Fitting a nanobody to a nitrogenase-associated protein

A leucine sits at the end of a greasy stretch of helix, with an isoleucine on one side and an aspartate on the other. It marks the site explored here, on a nitrogenase-associated protein from Hyphomicrobiales, and the binder is a 122-residue nanobody. All the structures and binding effects below are inferred by computation, and none has been observed in the lab.

The target sequence is: MANVIFYEKPGCASNARQKALLLASGHQVDARDLWREPWSAPSLRPFFGAKPVPEWFNAASPRVTSGEVNPDAVTPQAALVMMILDPGLIRRPLMRVGDHCESGFDPAAVRRWIGLAGAEAISDCCAMDAA

The starting nanobody is: QVQLQESGGGLVQAGGSLRLSCAASGNTDNIYESGWYRQAPGKEREFVASITSGGITSYADSVKGRFTISRDNAKNTVYLQMNSLKPEDTAVYYCAVVGSDDGDPDNASKYWGQGTQVTVSS

This is the structural model for those sequences.
């Protein structure tokens, strides 16, 4: 059982399913609005860990799909600047338990991390935000 | 530290135009990106437009072709030219910048203006 701080897009169906799965697995969820958090580079950076910069981005964002933002050509510093100004570019959800931070919702990784019941069908929200 | 002052809001008829200004003062040497957001009554604050220090612009789909963001580096001022205004554009418009006080982008944070009201009557 963990207390998960869950940074979401309010009203996103995928984030709602991910929260429901965490609750069904016996965790507590402290849901927060990703856009209302006063992000800074130091507060945002830990959620990405050792992931390459393209994995930090919401690939479904209209700015990414249009080519206005090319995640393959963005430095880590430029990515954080963009995301602080426009949280819609951030791959959702961002999750924190104590000092451990994660971006995106990979059910196998969440199961290994804190335990997760019945997770095989849940995808993260970045693929579903295009609409 | 950066201080932002918006101006140029007001009441305008549908189809009209307004230009918003956002003057930055204080530690303006390390502003990496500037943008405009808006919040209508009962809605979440939403992205409108942004411009990087290198001049790259981006727009929300709802304003593309009608709004133009620009910057005057000599005046440390960012503008939002809003044309063909619709009642749906009615909102408080906020200027925001991402910058750092110490010149290290790894310490960057966002600074907000106080907002300026735009009201578009039908």
């Amino acid at each position: 059982m963990a207390n998960v701080i869950f940074y979401e897009k309010p009203g996103c169906a995928s984030n709602a399913r991910q929260k429901a799965l965490l609750l069904a697995s016996g965790h507590q969820v402290d849901a927060r609005d990703l856009w209302r958090e006063p992000w800074s580079a130091p507060s945002l950076r830990p959620f990405f860990g050792a992931k390459p910069v393209p994995e930090w981005f919401n690939a479904a964002s209209p700015r990414v799909t249009s080519g206005e933002v090319n995640p393959d050509a963005v430095t880590p510093q430029a990515a954080l600047v963009m995301m602080i100004l426009d949280p819609g570019l951030i791959r959702r959800p961002l999750m924190r338990v104590g000092d451990h931070c994660e971006s995106g919702f990979d059910p196998a990784a969440v199961r290994r991390w804190i335990g997760l019941a019945g997770a095989e069908a849940i995808s993260d929200c970045c693929a579903m935000d295009a609409a | 530290q950066v201080q932002l002052q918006e101006s140029g809001g007001g009441l305008v008829q549908a189809g009209g135009s307004l230009r918003l200004s956002c003057a930055a003062s204080g530690n303006t040497d390390n502003i990496y990106e500037s943008g405009w957001y808006r919040q209508a009554p009962g809605k979440e604050r939403e992205f409108v437009a942004s411009i990087t220090s290198g001049g790259i612009t981006s727009y929300a789909d709802s304003v593309k072709g009608r709004f133009t963001i620009s910057r005057d580096n000599a005046k440390n001022t960012v503008y939002l030219q809003m044309n063909s205004l619709k009642p749906e554009d009615t909102a408080v418009y906020y200027c925001a910048v991402v910058g750092s006080d110490d010149g290290d982008p790894d310490n960057a944070s966002k600074y907000w203006g106080q907002g300026t009201q735009v009201t578009v009557s039908s």

Residues are numbered sequentially along each chain, without an antibody numbering scheme. The leucine is the target's L85, which forms a hydrophobic patch with V81 and I84. Around it lie Q77, the stretch from W39 to P42, and the charged R63, E68 and D86.

The starting nanobody covers the patch with Y32 and E33 from CDR1, Y37 from the framework, and V98 and K110 from CDR3. More of CDR3 reaches the target's S40, A41 and Q77, while the binder's F47, S58 and K64 attend to the charged residues. Each trial makes substitutions in the nanobody and is compared with the reference, the best design up to that point.

Could I56T boost the nanobody's binding to the target?

Result: Yes, it is predicted to boost binding. Neither isoleucine nor threonine keeps a steady contact with the target from this CDR2 position, and the binder's D106 even loses its hydrogen bond to the target's Q77. The contacts do not explain the gain. The I56T design becomes the reference.

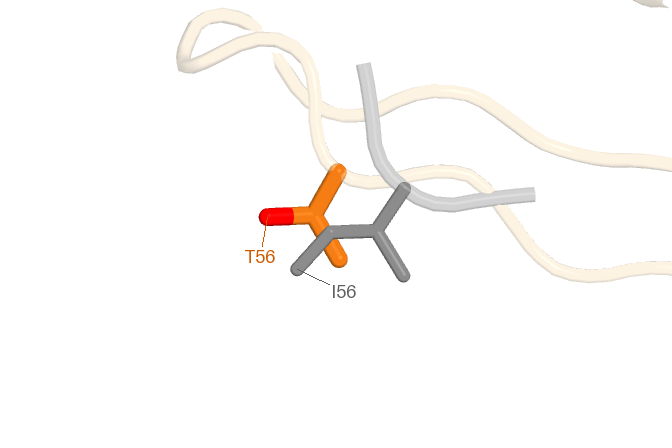
I56T is shown with the old side chain in gray and the new in orange; target residues, blue in these close-ups, are too distant to appear. These views use one predicted model apiece and draw its polar contacts as dashes; the discussion ignores those that don't recur across predictions.

Is the effect of P105L/A108V on affinity positive, negative or null?

Result: Strongly negative in the prediction. In the reference's CDR3, P105 rests against the target's Q77, and A108 makes a backbone-to-backbone hydrogen bond with its A41. The variant cannot be placed reliably on the target. Losing a rigid proline or adding a branched valine could each disturb the loop, and this trial cannot separate them.

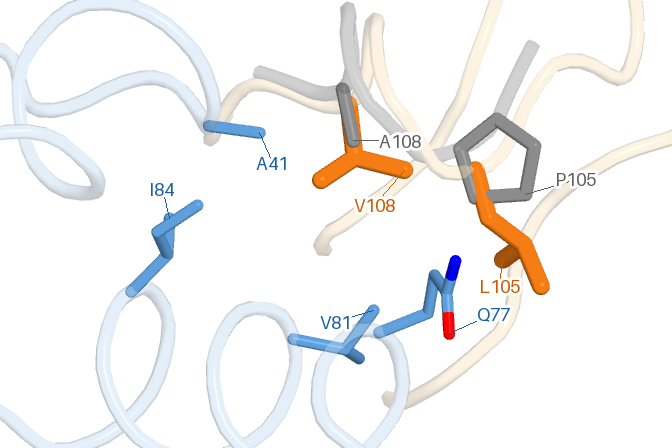
P105L/A108V is shown with the target's A41, Q77, V81 and I84.

Does Y59F/A96G reduce binding to the target?

Result: Yes, the modelled binding falls steeply. Y59 in CDR2 only grazes the target's E68, and A96 at the base of CDR3 only grazes its L85, yet the variant has no dependable binding arrangement. The lost hydroxyl or the more flexible glycine may unsettle the nanobody's own structure.

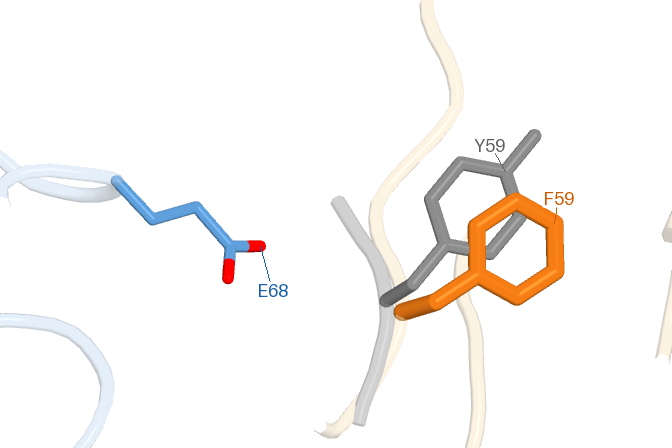
Y59F is shown beside the target's E68.

True or false: with N107V, the nanobody no longer binds as well as the reference.

Result: True, it is expected to bind far less well. N107 in CDR3 just brushes the target's A41 and P42, but with valine the model finds no convincing complex. Asparagine suits tight turns that valine handles poorly, so its role may be to shape the loop.

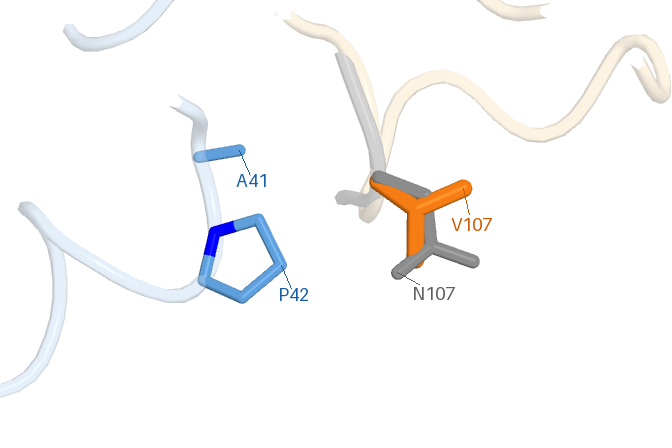
N107V is shown near the target's A41 and P42.

Does the V98A/S109P variant show enhanced affinity over the reference?

Result: No, its predicted affinity is greatly diminished. In the reference's CDR3, V98 sits against the target's V81, I84 and L85, and S109 lies against S40. The variant's placement is uncertain. Alanine removes hydrophobic bulk, while proline restricts the backbone and removes its amide hydrogen, so either could be responsible.

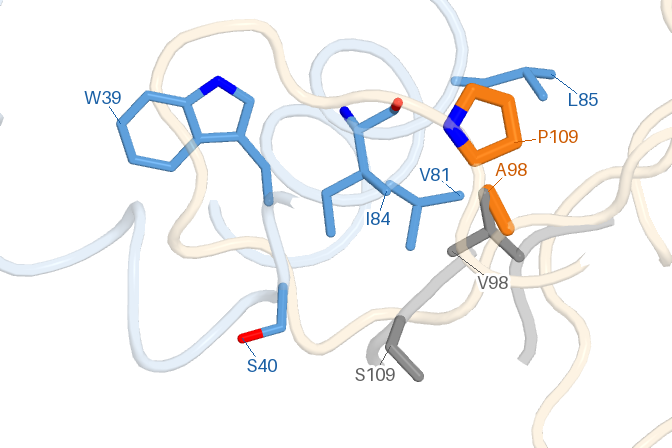
V98A/S109P is laid onto the earlier design's pose, with the target's W39, S40, V81, I84 and L85.

Could E33V strengthen binding?

Result: No, it is expected to weaken binding a great deal. Glutamate at this CDR1 position lies against the target's V81 and L85, and so does valine, while the binder's D106 regains its hydrogen bond to Q77. The contacts leave the drop unexplained, but a hydrophobic neighborhood evidently does not guarantee that a hydrophobic replacement helps.

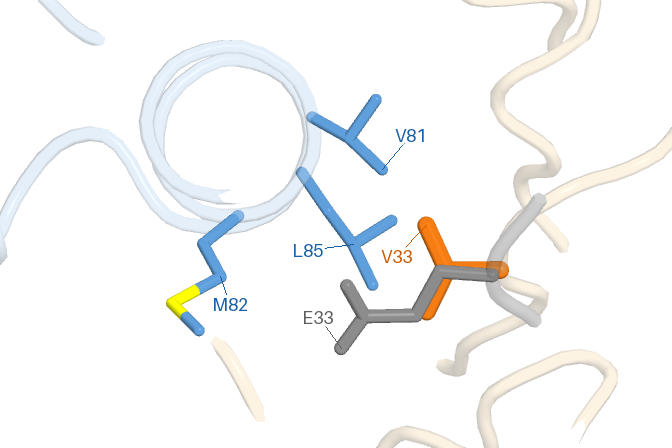
E33V is shown with the target's V81, M82 and L85.

Is the effect of V98A alone positive, negative or null?

Result: Positive for predicted affinity. The smaller CDR3 side chain lets go of the target's V81 but stays against I84 and L85, and the binder's D106 now leans on Q77. Less bulk may let the loop settle more comfortably over the helix. This also makes S109P the likelier cause of the earlier pair's loss. V98A joins I56T in the reference.

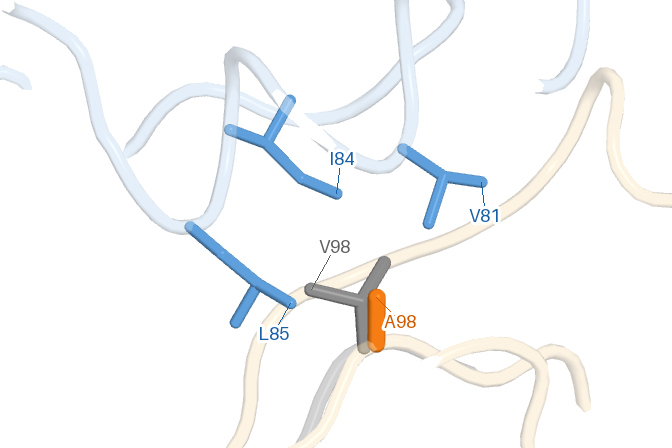
V98A is shown facing the target's V81, I84 and L85.

Does T52S reduce binding?

Result: No, the computed binding holds about level. Neither threonine nor serine at this CDR2 position touches the target consistently, and dropping a methyl group while keeping the hydroxyl is a mild change. The reference keeps T52.

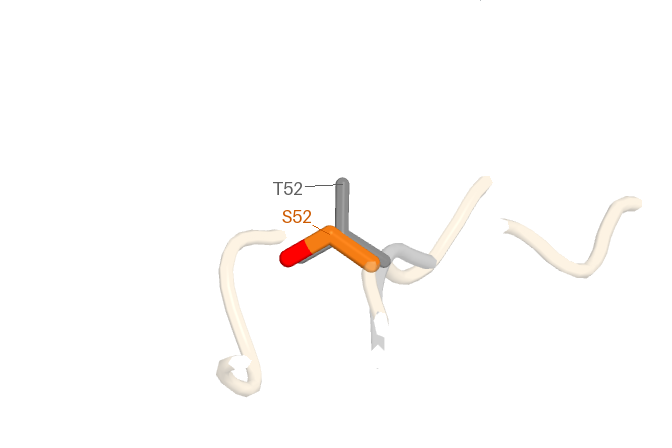
T52S is shown with no target residue near enough to draw.

True or false: with S109W/K110I, the nanobody binds less well than the reference.

Result: True, and by a wide margin in the model. In the reference's CDR3, S109 now only skims the target's S40 and I84, while K110 lies along I84 and L85 and hydrogen-bonds to the I84 backbone. The variant docks differently. Isoleucine keeps the hydrophobic contacts without the hydrogen bond, and the large tryptophan does little more than brush V81. Neither substitution can be blamed alone.

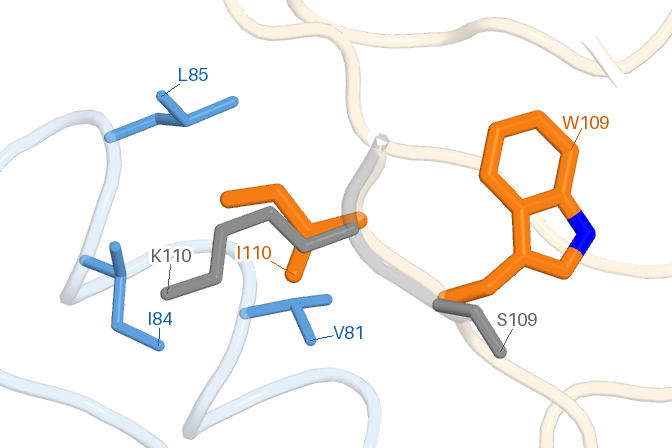
S109W/K110I is shown with the old binder laid onto the new pose, beside the target's V81, I84 and L85.

Does the Y32W variant show enhanced affinity?

Result: No, the predicted affinity is diminished. Tyrosine in CDR1 rests on the target's V81, and tryptophan does the same without finding a new partner. The larger ring may simply fit less well, though the contacts do not show why.

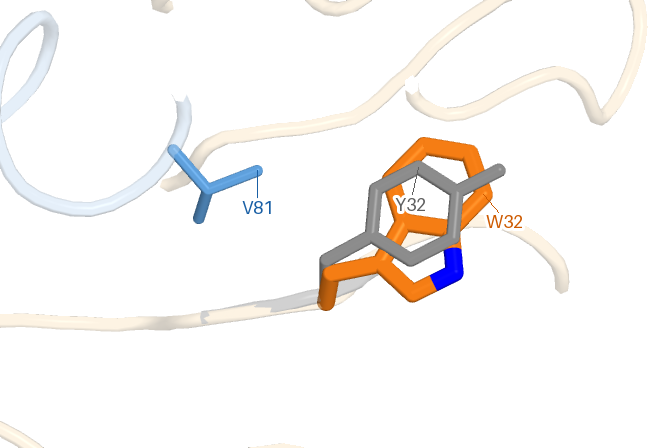
Y32W is shown against the target's V81.

Could A108V on its own improve binding?

Result: No, it is predicted to reduce binding sharply. Valine keeps the backbone hydrogen bond to the target's A41 and adds side-chain contact with A41, V81 and I84. However, the binder's P105 and D106 both come away from Q77, as though the extra bulk levers that part of CDR3 off the helix. A108V may therefore be enough to account for the loss with P105L/A108V.

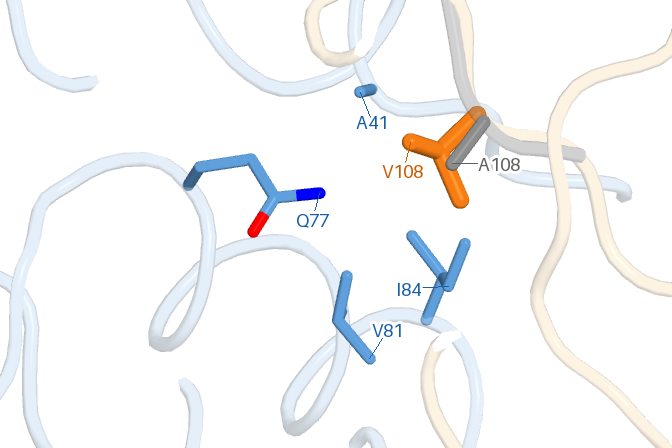
A108V is shown among the target's A41, Q77, V81 and I84.

Is the effect of S58N/K110F on affinity positive, negative or null?

Result: Heavily negative, as computed. The pair replaces S58 in CDR2, which hydrogen-bonds to the target's R63, and K110 in CDR3, which engages I84 and L85. No trustworthy complex emerges. Both parts of the interface change at once, so the cause stays open.

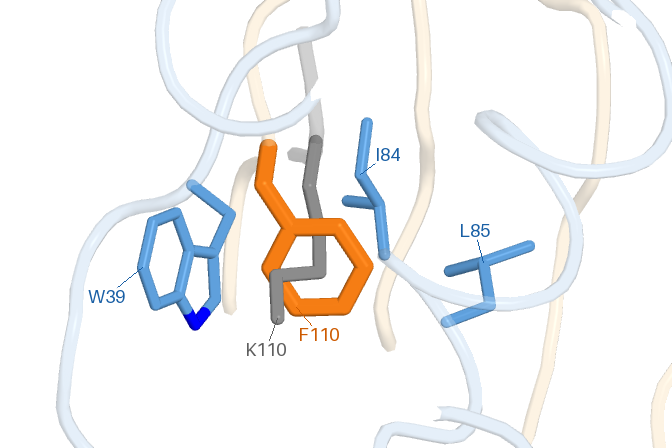
K110F is shown with the target's W39, I84 and L85.

Does S58Y reduce binding?

Result: Yes, it is predicted to reduce it. Tyrosine gives up serine's hydrogen bond to the target's R63 and lies across E68, V69 and M82 instead. This charged corner seems better served by a small polar side chain than by the wider reach of a ring.

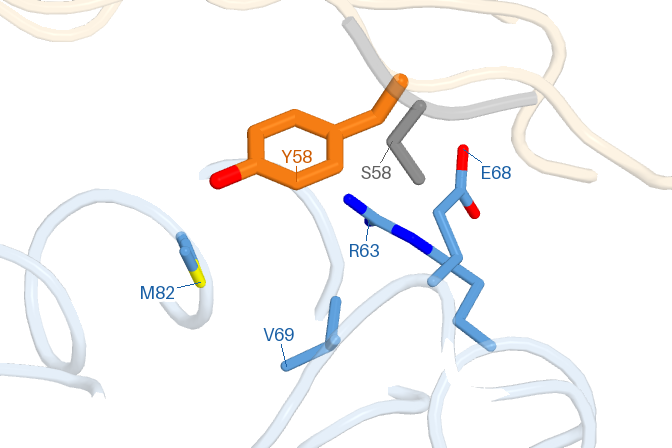
S58Y is shown with the target's R63, E68, V69 and M82.

True or false: with S109R, the nanobody falls behind the reference.

Result: True, its expected binding is much weaker. Serine makes only glancing contact with the target's S40 and I84, yet arginine leaves the nanobody without a well-defined position. Variants with proline or tryptophan here also fare badly, although each carries another substitution. Together they suggest that this CDR3 position needs a small, adaptable residue.

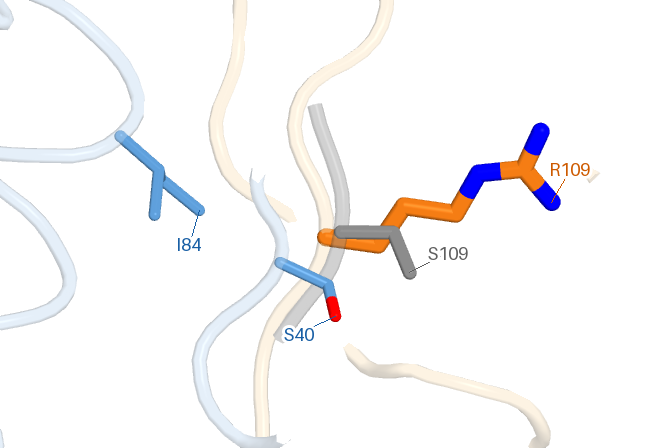
S109R is laid onto the earlier design's pose, near the target's S40 and I84.

Does the G54D/K110P variant show enhanced affinity over the reference?

Result: Yes, the predicted affinity is greatly enhanced. Position 54 in CDR2 has no lasting target contact before or after. In CDR3, proline gives up lysine's hold on the target's I84 and L85, hydrogen bond included, and sits against W39. The framework adjusts too: the binder's W112 now meets L85, and its Y37 leans on D86 while losing a hydrogen bond to the L85 backbone.

Proline rings often pair well with tryptophan, and this one may also stiffen the loop. Still, neither substitution is tested alone, so the credit is shared. Both enter the reference.

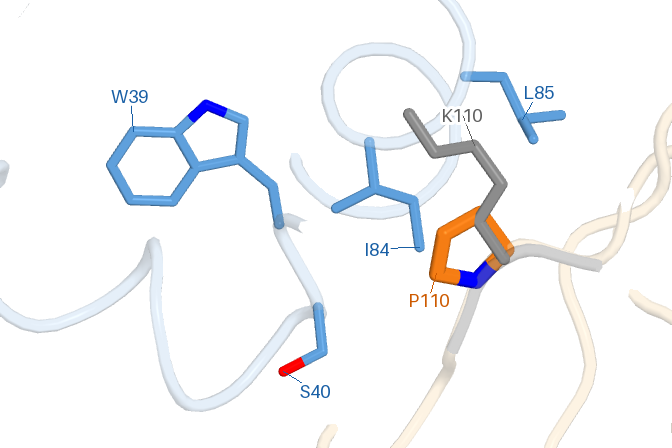
K110P is shown with the target's W39, S40, I84 and L85.

Could A108L boost binding?

Result: No, the computed binding is weaker. Leucine preserves the backbone bond to the target's A41 and reaches Q77, to which the binder's P105 gains a backbone hydrogen bond. Across the interface, the binder's F47 gains contact with the target's E68, but Y59 loses its backbone hydrogen bond to that glutamate, and K64 loses both its contact and its salt bridge. As with valine, extra bulk at this CDR3 position appears to cost contacts elsewhere.

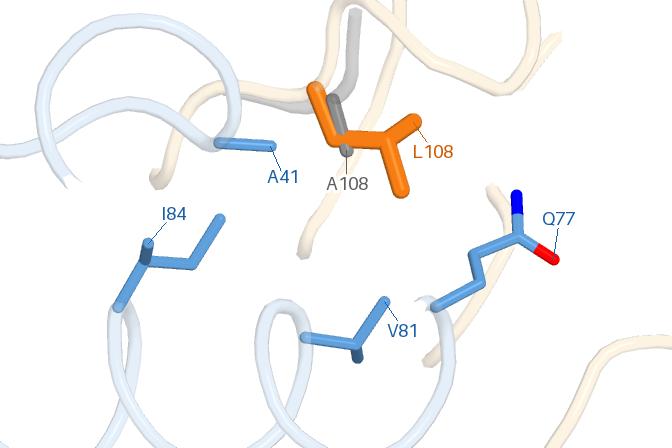
A108L is shown among the target's A41, Q77, V81 and I84.

Is the effect of P110V on affinity positive, negative or null?

Result: Negative in the model. Valine leaves the target's W39 and turns to I84 and L85, where lysine once lay. The binder's W112 loses L85, and its Y37 no longer leans on D86. Since D54 is present in both designs, proline itself seems to matter, perhaps by leaving L85 open to the framework tryptophan.

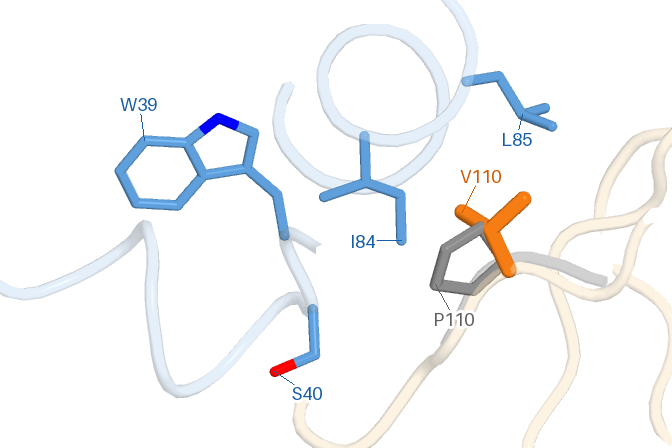
P110V is shown with the target's W39, S40, I84 and L85.

The best design overall carries G54D/I56T/V98A/K110P. It is predicted to bind far better than the starting nanobody, and its interface is modelled with confidence.

Its sequence is: QVQLQESGGGLVQAGGSLRLSCAASGNTDNIYESGWYRQAPGKEREFVASITSDGTTSYADSVKGRFTISRDNAKNTVYLQMNSLKPEDTAVYYCAVAGSDDGDPDNASPYWGQGTQVTVSS

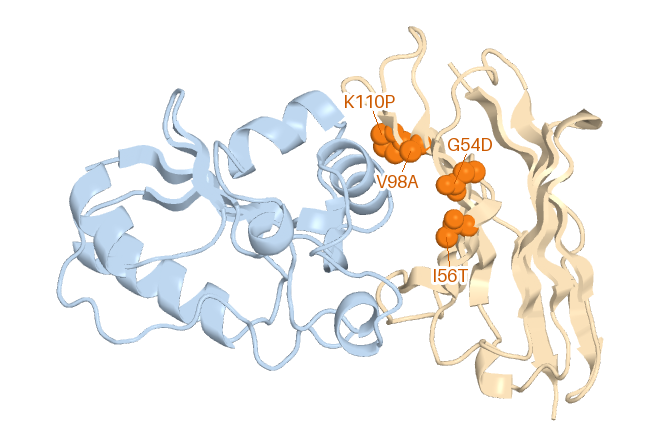
The final complex shows the target in pale blue and the nanobody in pale orange, with side chains that differ from the start as orange spheres.

For this target, the predictions favor covering the V81, I84 and L85 patch without crowding it. The binder's Y32 and E33 meet V81, while E33, Y37, A98 and W112 surround L85. Alanine is preferred to valine at 98, tyrosine to tryptophan at 32, and glutamate to valine at 33.

Along CDR3, they favor P105 and D106 against the target's Q77, asparagine at 107, a small alanine at 108 with its backbone bonded to A41, serine at 109, and proline at 110 against W39. At the charged edge, the binder's F47 lies against R63, while a small polar S58, the Y59 backbone and a positive K64 hold E68. The binder's D54 and T56 come along without any direct contact to explain their part.

The main things to avoid are added bulk at binder positions 58, 108 and 109, and the assumption that a lightly touching residue such as N107 is free to change. In these models, a side chain that gains contacts of its own often costs the interface more than it brings.